Substitutions in a nanobody against aldehyde-activating protein

Target, aldehyde-activating protein from a Deltaproteobacteria bacterium: MRLEGTCHCGNIAIVLETEQAPRDLPLRACACSFCRRHGARTTSDPAGRARVGIQDRALTSRYVFGLRTAEMVVCARCGVYCGAVMREGKQAWAVLNANLFLDPAFDRSAQSVSYEGETAEQRIARRKRLWTPVELLEP

Starting binder, numbered sequentially along the chain: EVQLVESGGGLVQAGGSLRLSCAASGSISRIDAMGWYRQAPGKQRVVVASISRSGLIFYSNSVKGRFTISRDNAKNTVYLQMNSLKPEDTAVYYCWLEGRRLRAYWGQGTQVTVSS

This is the structural model for those sequences.
């Protein structure tokens, strides 16, 4: 399966390659104040592969807050939150905003999740286990 | 426009090998990934292997250890070495690439048939 989507203006594209059926992918709504403000519902597959394609770096925000362990990828032109990326050396992992796929398989309830109280180490370990290996592809 | 030309498909006995190749031509300003999907009769097209611009490789679980993807950046060509072929590998194999905005381009497909 190949799931693809873009932000509203097309500056940022996302792809998830997965062997799972889209309806079987996790759908999570993080309770943090950033995700609640966006109404974000994210998905991932630790056995899959993700790509984030950027057309214009100057129109792409990589927002960092809290424990500063990941970047929130937001299109600065159209405001769409595309996903979060955590880097470690040459490796990176992502969780992707499933709303960008515009796919009926995600027309379902998201699992509410909260990661409040995690240490940075716990948060990094969880993401390595649950998030999707990703590459950011820039101009 | 980008064009993909596939070659190397055919009929082979179980346990045998084939090498697929796919050359991209045309107005190629950016290639972010290349790879192979396959579609068996009556089934959905599924990923087999991919290789990104930076050389990151993905394999489906069904082909790990048996198939090897590689590319020649100078020729914009991707290869799939398929060893230890099984009847379950019988499918049409599609070359694809991702250009700008991760836009996918697809080849016409090449038949691989593995007889028992």

All structures and binding effects here are predicted by computation, not measured in a laboratory.

Step 1. Q: Binder Ser54 (CDR2) hydrogen-bonds to target Glu135, while binder Arg101 (CDR3) bonds to the target's Gly10 backbone and touches Gln55. Is S54D with R101S likely to harm binding? A: Yes, likely very harmful, with no reliable pose. Aspartate may repel Glu135, though either substitution could be responsible. The starting design remains the current lead.

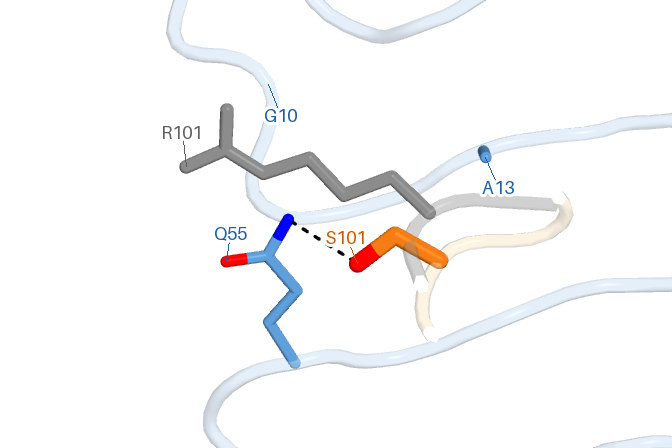
R101S near target Gly10, Ala13 and Gln55, with the old side chain gray, the new one orange and target residues blue. These views use one predicted model apiece and draw its polar contacts as dashes; the discussion ignores those that don't recur across predictions.

Step 2. Q: Binder Arg53 (CDR2) rests on target Leu137 and hydrogen-bonds to the Glu138 backbone. In which direction does R53T push predicted binding? A: Nowhere much, and it is not kept. Threonine makes no lasting contact, so the arginine's contacts seem dispensable.

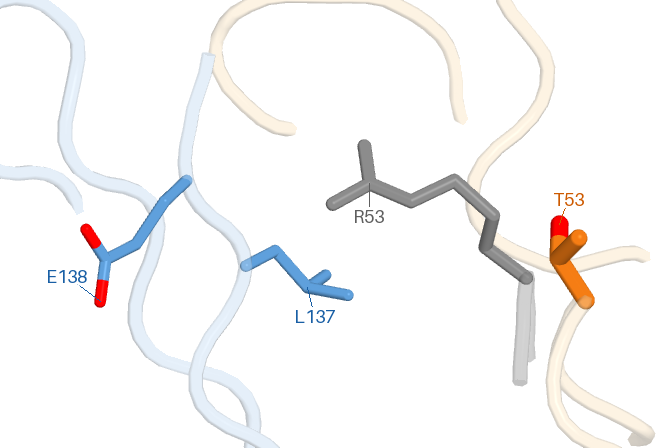
R53T near target Leu137 and Glu138.

Step 3. Q: Binder Arg30 (CDR1) hydrogen-bonds to the target backbone at Ile54 and Leu137, and Arg53 also touches Leu137. Does R30S with R53N make a better predicted binder? A: No, a far worse one that cannot be placed reliably. Since Arg53 was replaceable alone, losing Arg30's long reach is the likelier cause, though it is not tested separately.

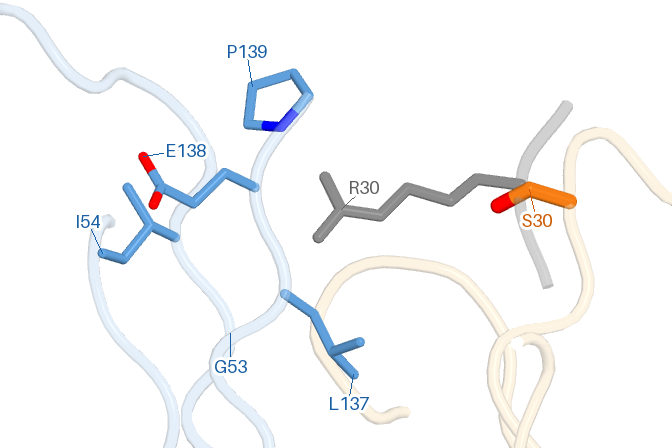
R30S near target Ile54, Leu137 and Glu138.

Step 4. Q: Binder Phe58 (CDR2) lies against target Gly48 and Arg49. Binder Leu102 (CDR3) nestles among target Ala13, Ile14, Val15, Arg51, Val52 and Gly53, its backbone bonded to Arg2. Statement: F58D with L102Q would impair recognition. True? A: True, predicted recognition is severely impaired, with no dependable pose. Both substitutions put polar groups where hydrophobic ones packed, which probably suits Leu102's largely nonpolar patch poorly.

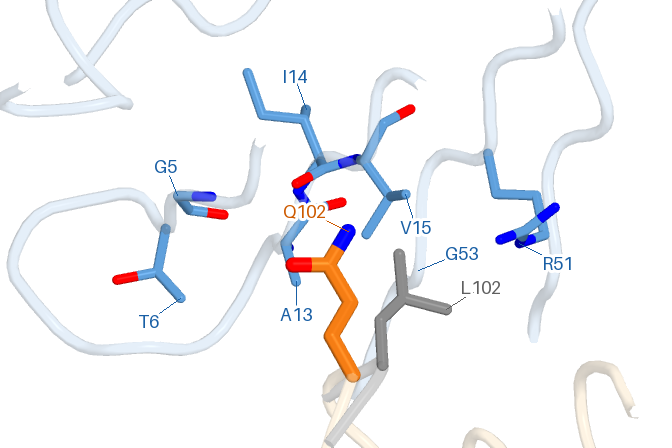
L102Q overlaid on the earlier pose, near target Ala13, Ile14, Val15 and Arg51.

Step 5. Q: Starting again from binder Phe58 and Leu102, estimate whether F58N with L102Y improves, impairs or maintains binding. A: Likely impairs it greatly, and no convincing complex forms. Tyrosine may be too bulky for the leucine's site, and asparagine offers less packing surface.

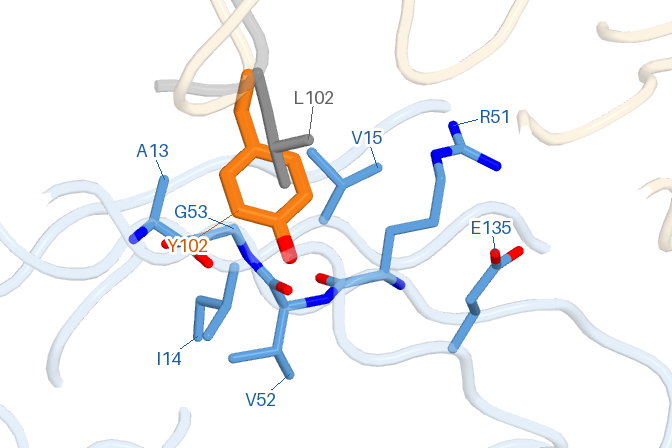
L102Y overlaid on the earlier pose, near target Ala13, Val15, Arg51 and Gly53.

Step 6. Q: Binder Phe58 contacts target Gly48 and Arg49, and binder Arg100 (CDR3) only grazes target Gln55. Is F58L with R100K likely to harm binding? A: No, likely beneficial, and this becomes the current lead. Leu58 packs against target Glu17 and Arg49, while Lys100 has no stable contact. A compact hydrophobic side chain may fit better at 58, but the two effects are not separated.

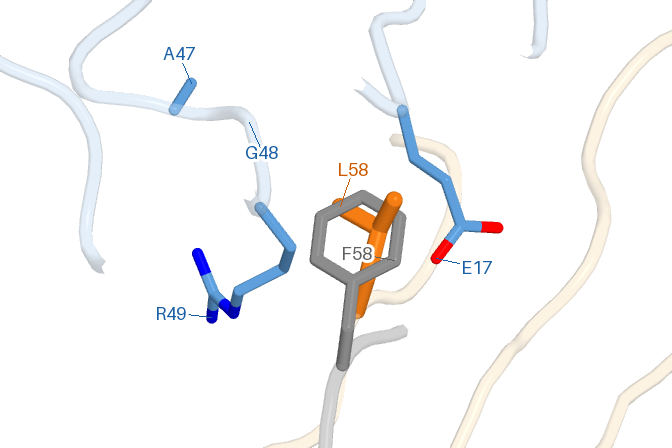
F58L near target Glu17, Gly48 and Arg49.

Step 7. Q: Binder Ser54 now hydrogen-bonds to target Glu135 through both side chain and backbone. In which direction does S54N push predicted binding? A: Downward, so serine stays. Asparagine keeps both bonds and adds packing, so its own contacts do not explain the decline. Elsewhere, binder Arg101 loses a bond to target Gln55.

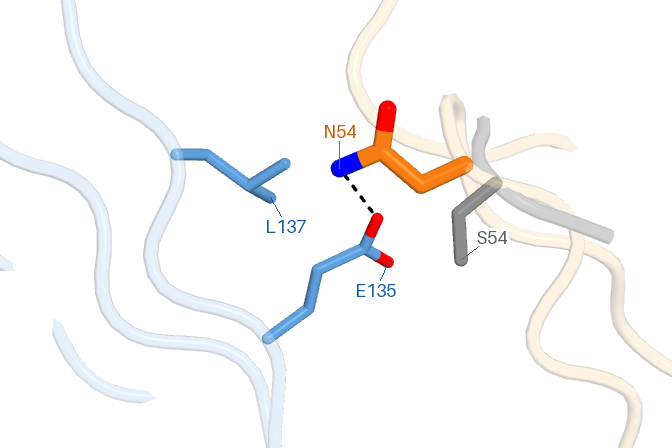
S54N near target Glu135 and Leu137.

Step 8. Q: Binder Leu58 touches target Glu17 and Arg49, and Leu102 fills the patch around target Val15. Does L58T with L102G make a better predicted binder? A: No, a much worse one, without a trustworthy pose. Glycine presumably leaves the patch empty, and threonine may also pack less well.

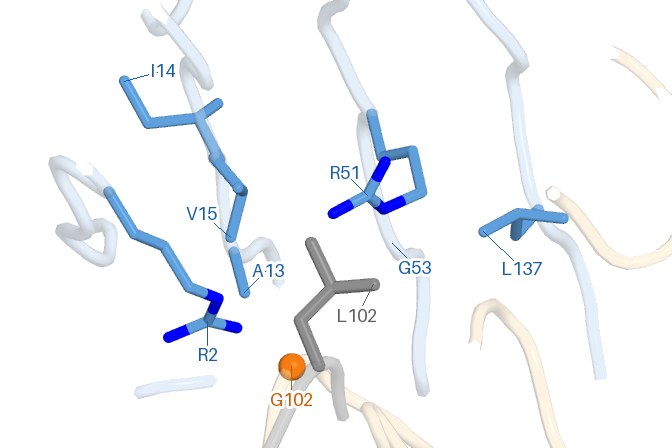
L102G overlaid on the earlier pose, near target Ala13, Ile14, Val15 and Arg51.

Step 9. Q: Binder Leu56 (CDR2) leans on target Arg49. Statement: L56M would impair recognition. True? A: Not true; predicted recognition improves, and this becomes the current lead. Methionine touches both Arg49 and Glu135 of the target, probably because its longer, flexible chain can span neighboring strands.

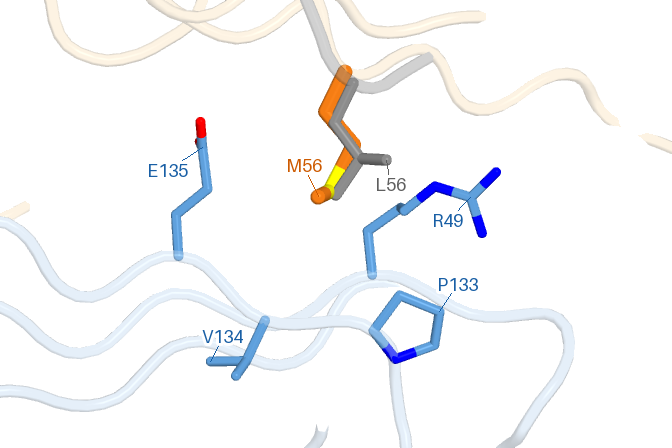
L56M near target Arg49, Pro133 and Glu135.

Step 10. Q: Binder Ser54 bonds to target Glu135, and binder Ala104 (CDR3) just brushes target Arg2. Estimate whether S54Y with A104E improves, impairs or maintains binding. A: Likely impairs it sharply, leaving no credible pose. Tyrosine may crowd Glu135, consistent with the larger asparagine faring worse than serine, but Glu104 could contribute.

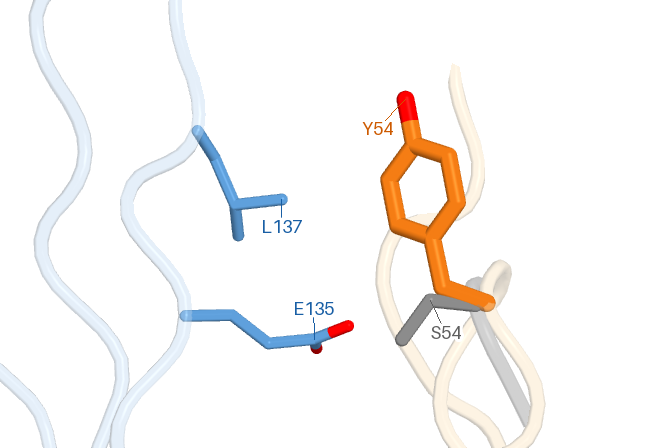
S54Y overlaid on the earlier pose, near target Glu135 and Leu137.

Step 11. Q: Binder Ser54 bonds to target Glu135, and Met56 spans target Arg49 and Glu135. Is S54T with M56V likely to harm binding? A: Yes, likely harmful, so neither is kept. Threonine retains the bond, but valine no longer reaches Arg49, and binder framework residues Ser60 and Asn61 lose hydrogen bonds to target Glu19. Shorter reach at 56 is one plausible cause.

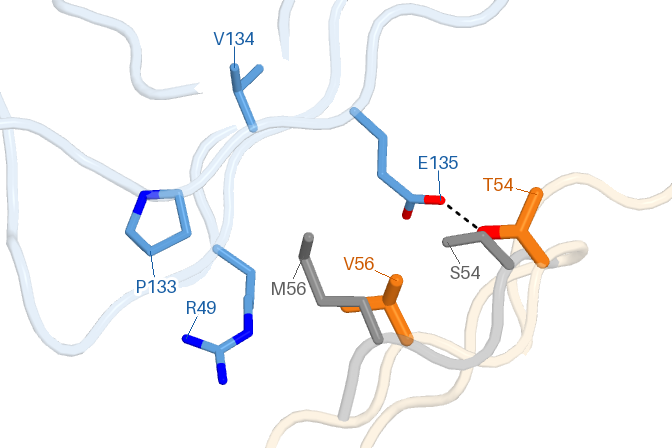
M56V and S54T near target Arg49, Pro133 and Glu135.

Step 12. Q: Binder Asp32 (CDR1) touches target Leu137, and binder Trp96 (CDR3) rests against target Glu17. In which direction does D32N with W96Y push predicted binding? A: Upward, and the pair enters the current lead. Asn32 still touches Leu137, while Tyr96 hydrogen-bonds to Glu17. A hydroxyl suits that carboxylate, and removing a charge beside leucine may also help, so neither gets sole credit.

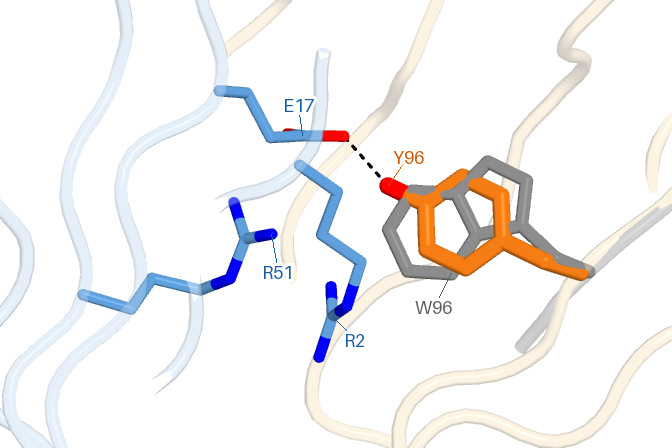
W96Y near target Arg2, Glu17 and Arg51.

Step 13. Q: Binder Ala33 (CDR1) sits against target Arg51, and Leu58 against target Glu17 and Arg49. Does A33G with L58F make a better predicted binder? A: No, a far worse one. Gly33 loses steady contact, Phe58 touches only Arg49, and binder Glu98 lies close to the like charge of target Glu17. Thinner packing and repulsion may both count.

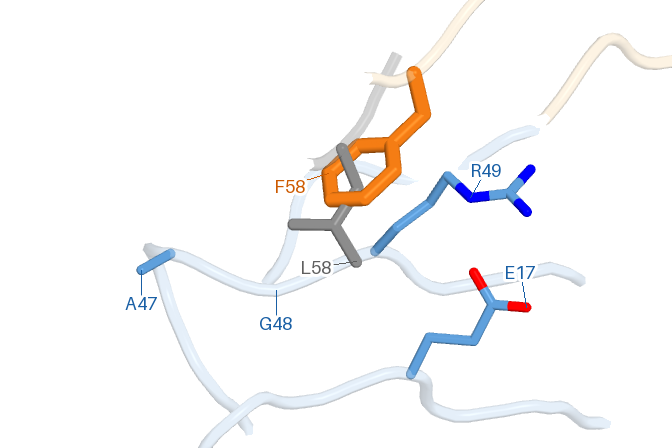
L58F near target Glu17, Gly48 and Arg49.

Step 14. Q: Binder Arg101 rests on target Gln55. Statement: R101M would impair recognition. True? A: Not true; predicted recognition stays about steady, and the current lead keeps arginine. Methionine touches target Ile12, Gly53, Ile54 and Gln55 without a clear gain. Positive charge seems unnecessary here, which points toward S54D in step 1 without settling it.

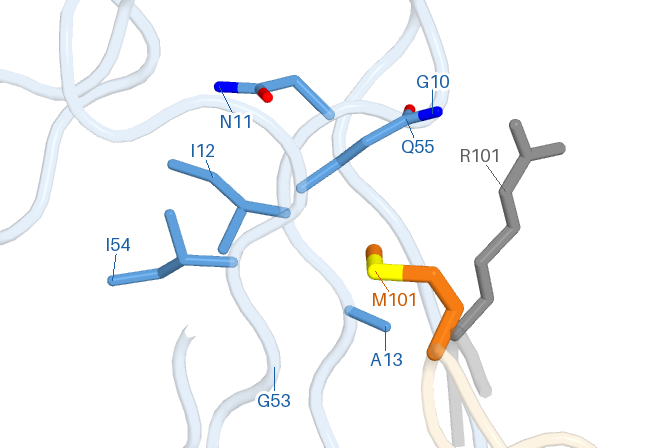
R101M near target Ile12, Gly53, Ile54 and Gln55.

Step 15. Q: Binder Ala33 touches target Arg51, and binder Ser50 (CDR2) hydrogen-bonds to target Glu17. Estimate whether A33H with S50K improves, impairs or maintains binding. A: Likely impairs it heavily, with no reliable placement. Lysine could pair with glutamate in principle, but both new side chains may be too large for these spots.

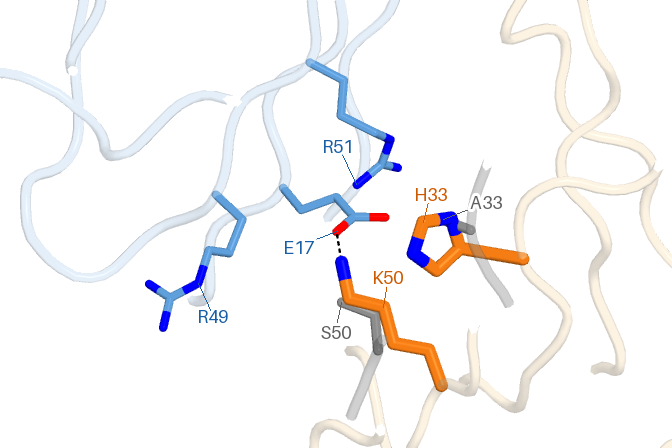
S50K and A33H near target Glu17, Arg49 and Arg51.

Step 16. Q: Binder Ser50 bonds to target Glu17, and binder Glu98 (CDR3) forms salt bridges with target Arg2 and Arg51. Is S50Y with E98P likely to harm binding? A: Yes, likely very harmful, and the pose is uncertain. Proline cannot form those bridges and may distort the loop, while tyrosine may crowd Glu17.

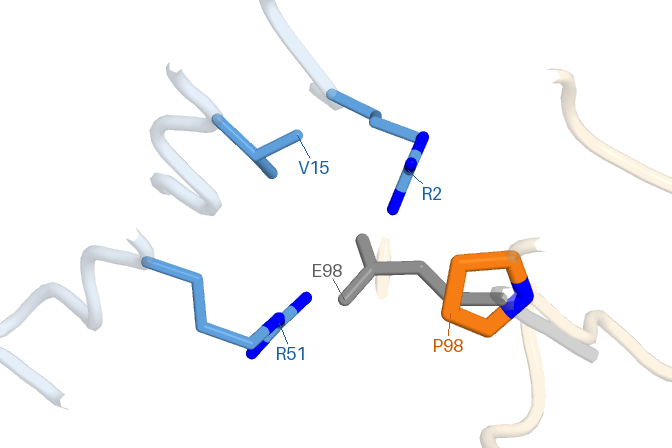
E98P overlaid on the earlier pose, near target Arg2, Val15 and Arg51.

The best design is the lead from step 12, carrying D32N, L56M, F58L, W96Y and R100K. It is predicted to bind far better than the start, with a confidently modelled interface.

Final binder: EVQLVESGGGLVQAGGSLRLSCAASGSISRINAMGWYRQAPGKQRVVVASISRSGMILYSNSVKGRFTISRDNAKNTVYLQMNSLKPEDTAVYYCYLEGKRLRAYWGQGTQVTVSS

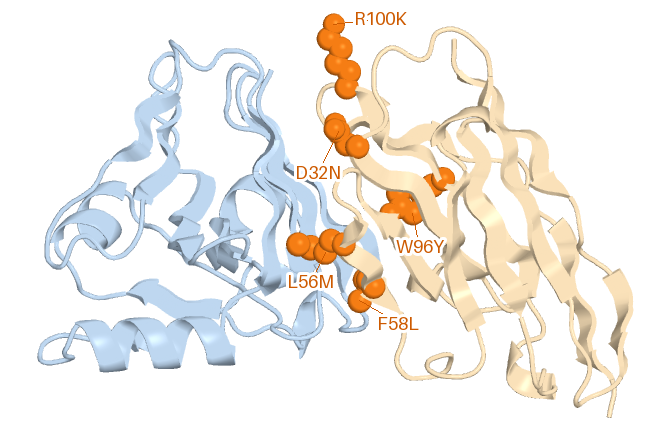
The final complex, with the target pale blue, the binder pale orange and side chains that differ from the start as orange spheres.

The predictions favor a binder that combines close packing with polar partners for the target's charged residues. Binder Leu102 fills the patch around target Val15, Leu58 and Met56 cover target Arg49, and Ala33 fits against target Arg51. The hydroxyls of binder Tyr37, Ser50 and Tyr96 meet target Glu17, and those of Ser52 and Ser54 meet target Glu135. Binder Glu98 pairs with target Arg2 and Arg51, while binder Arg30 reaches the backbone near the target's C-terminus. Binder positions 53 and 101 each tolerate an uncharged replacement.

The predictions disfavor enlarging Ser54. With less certainty, because these substitutions come in pairs, they also disfavor acid at 54, bulk at 33 or 50, polar residues at 58, shortening Met56, and giving up Arg30, Ala33, Glu98 or Leu102.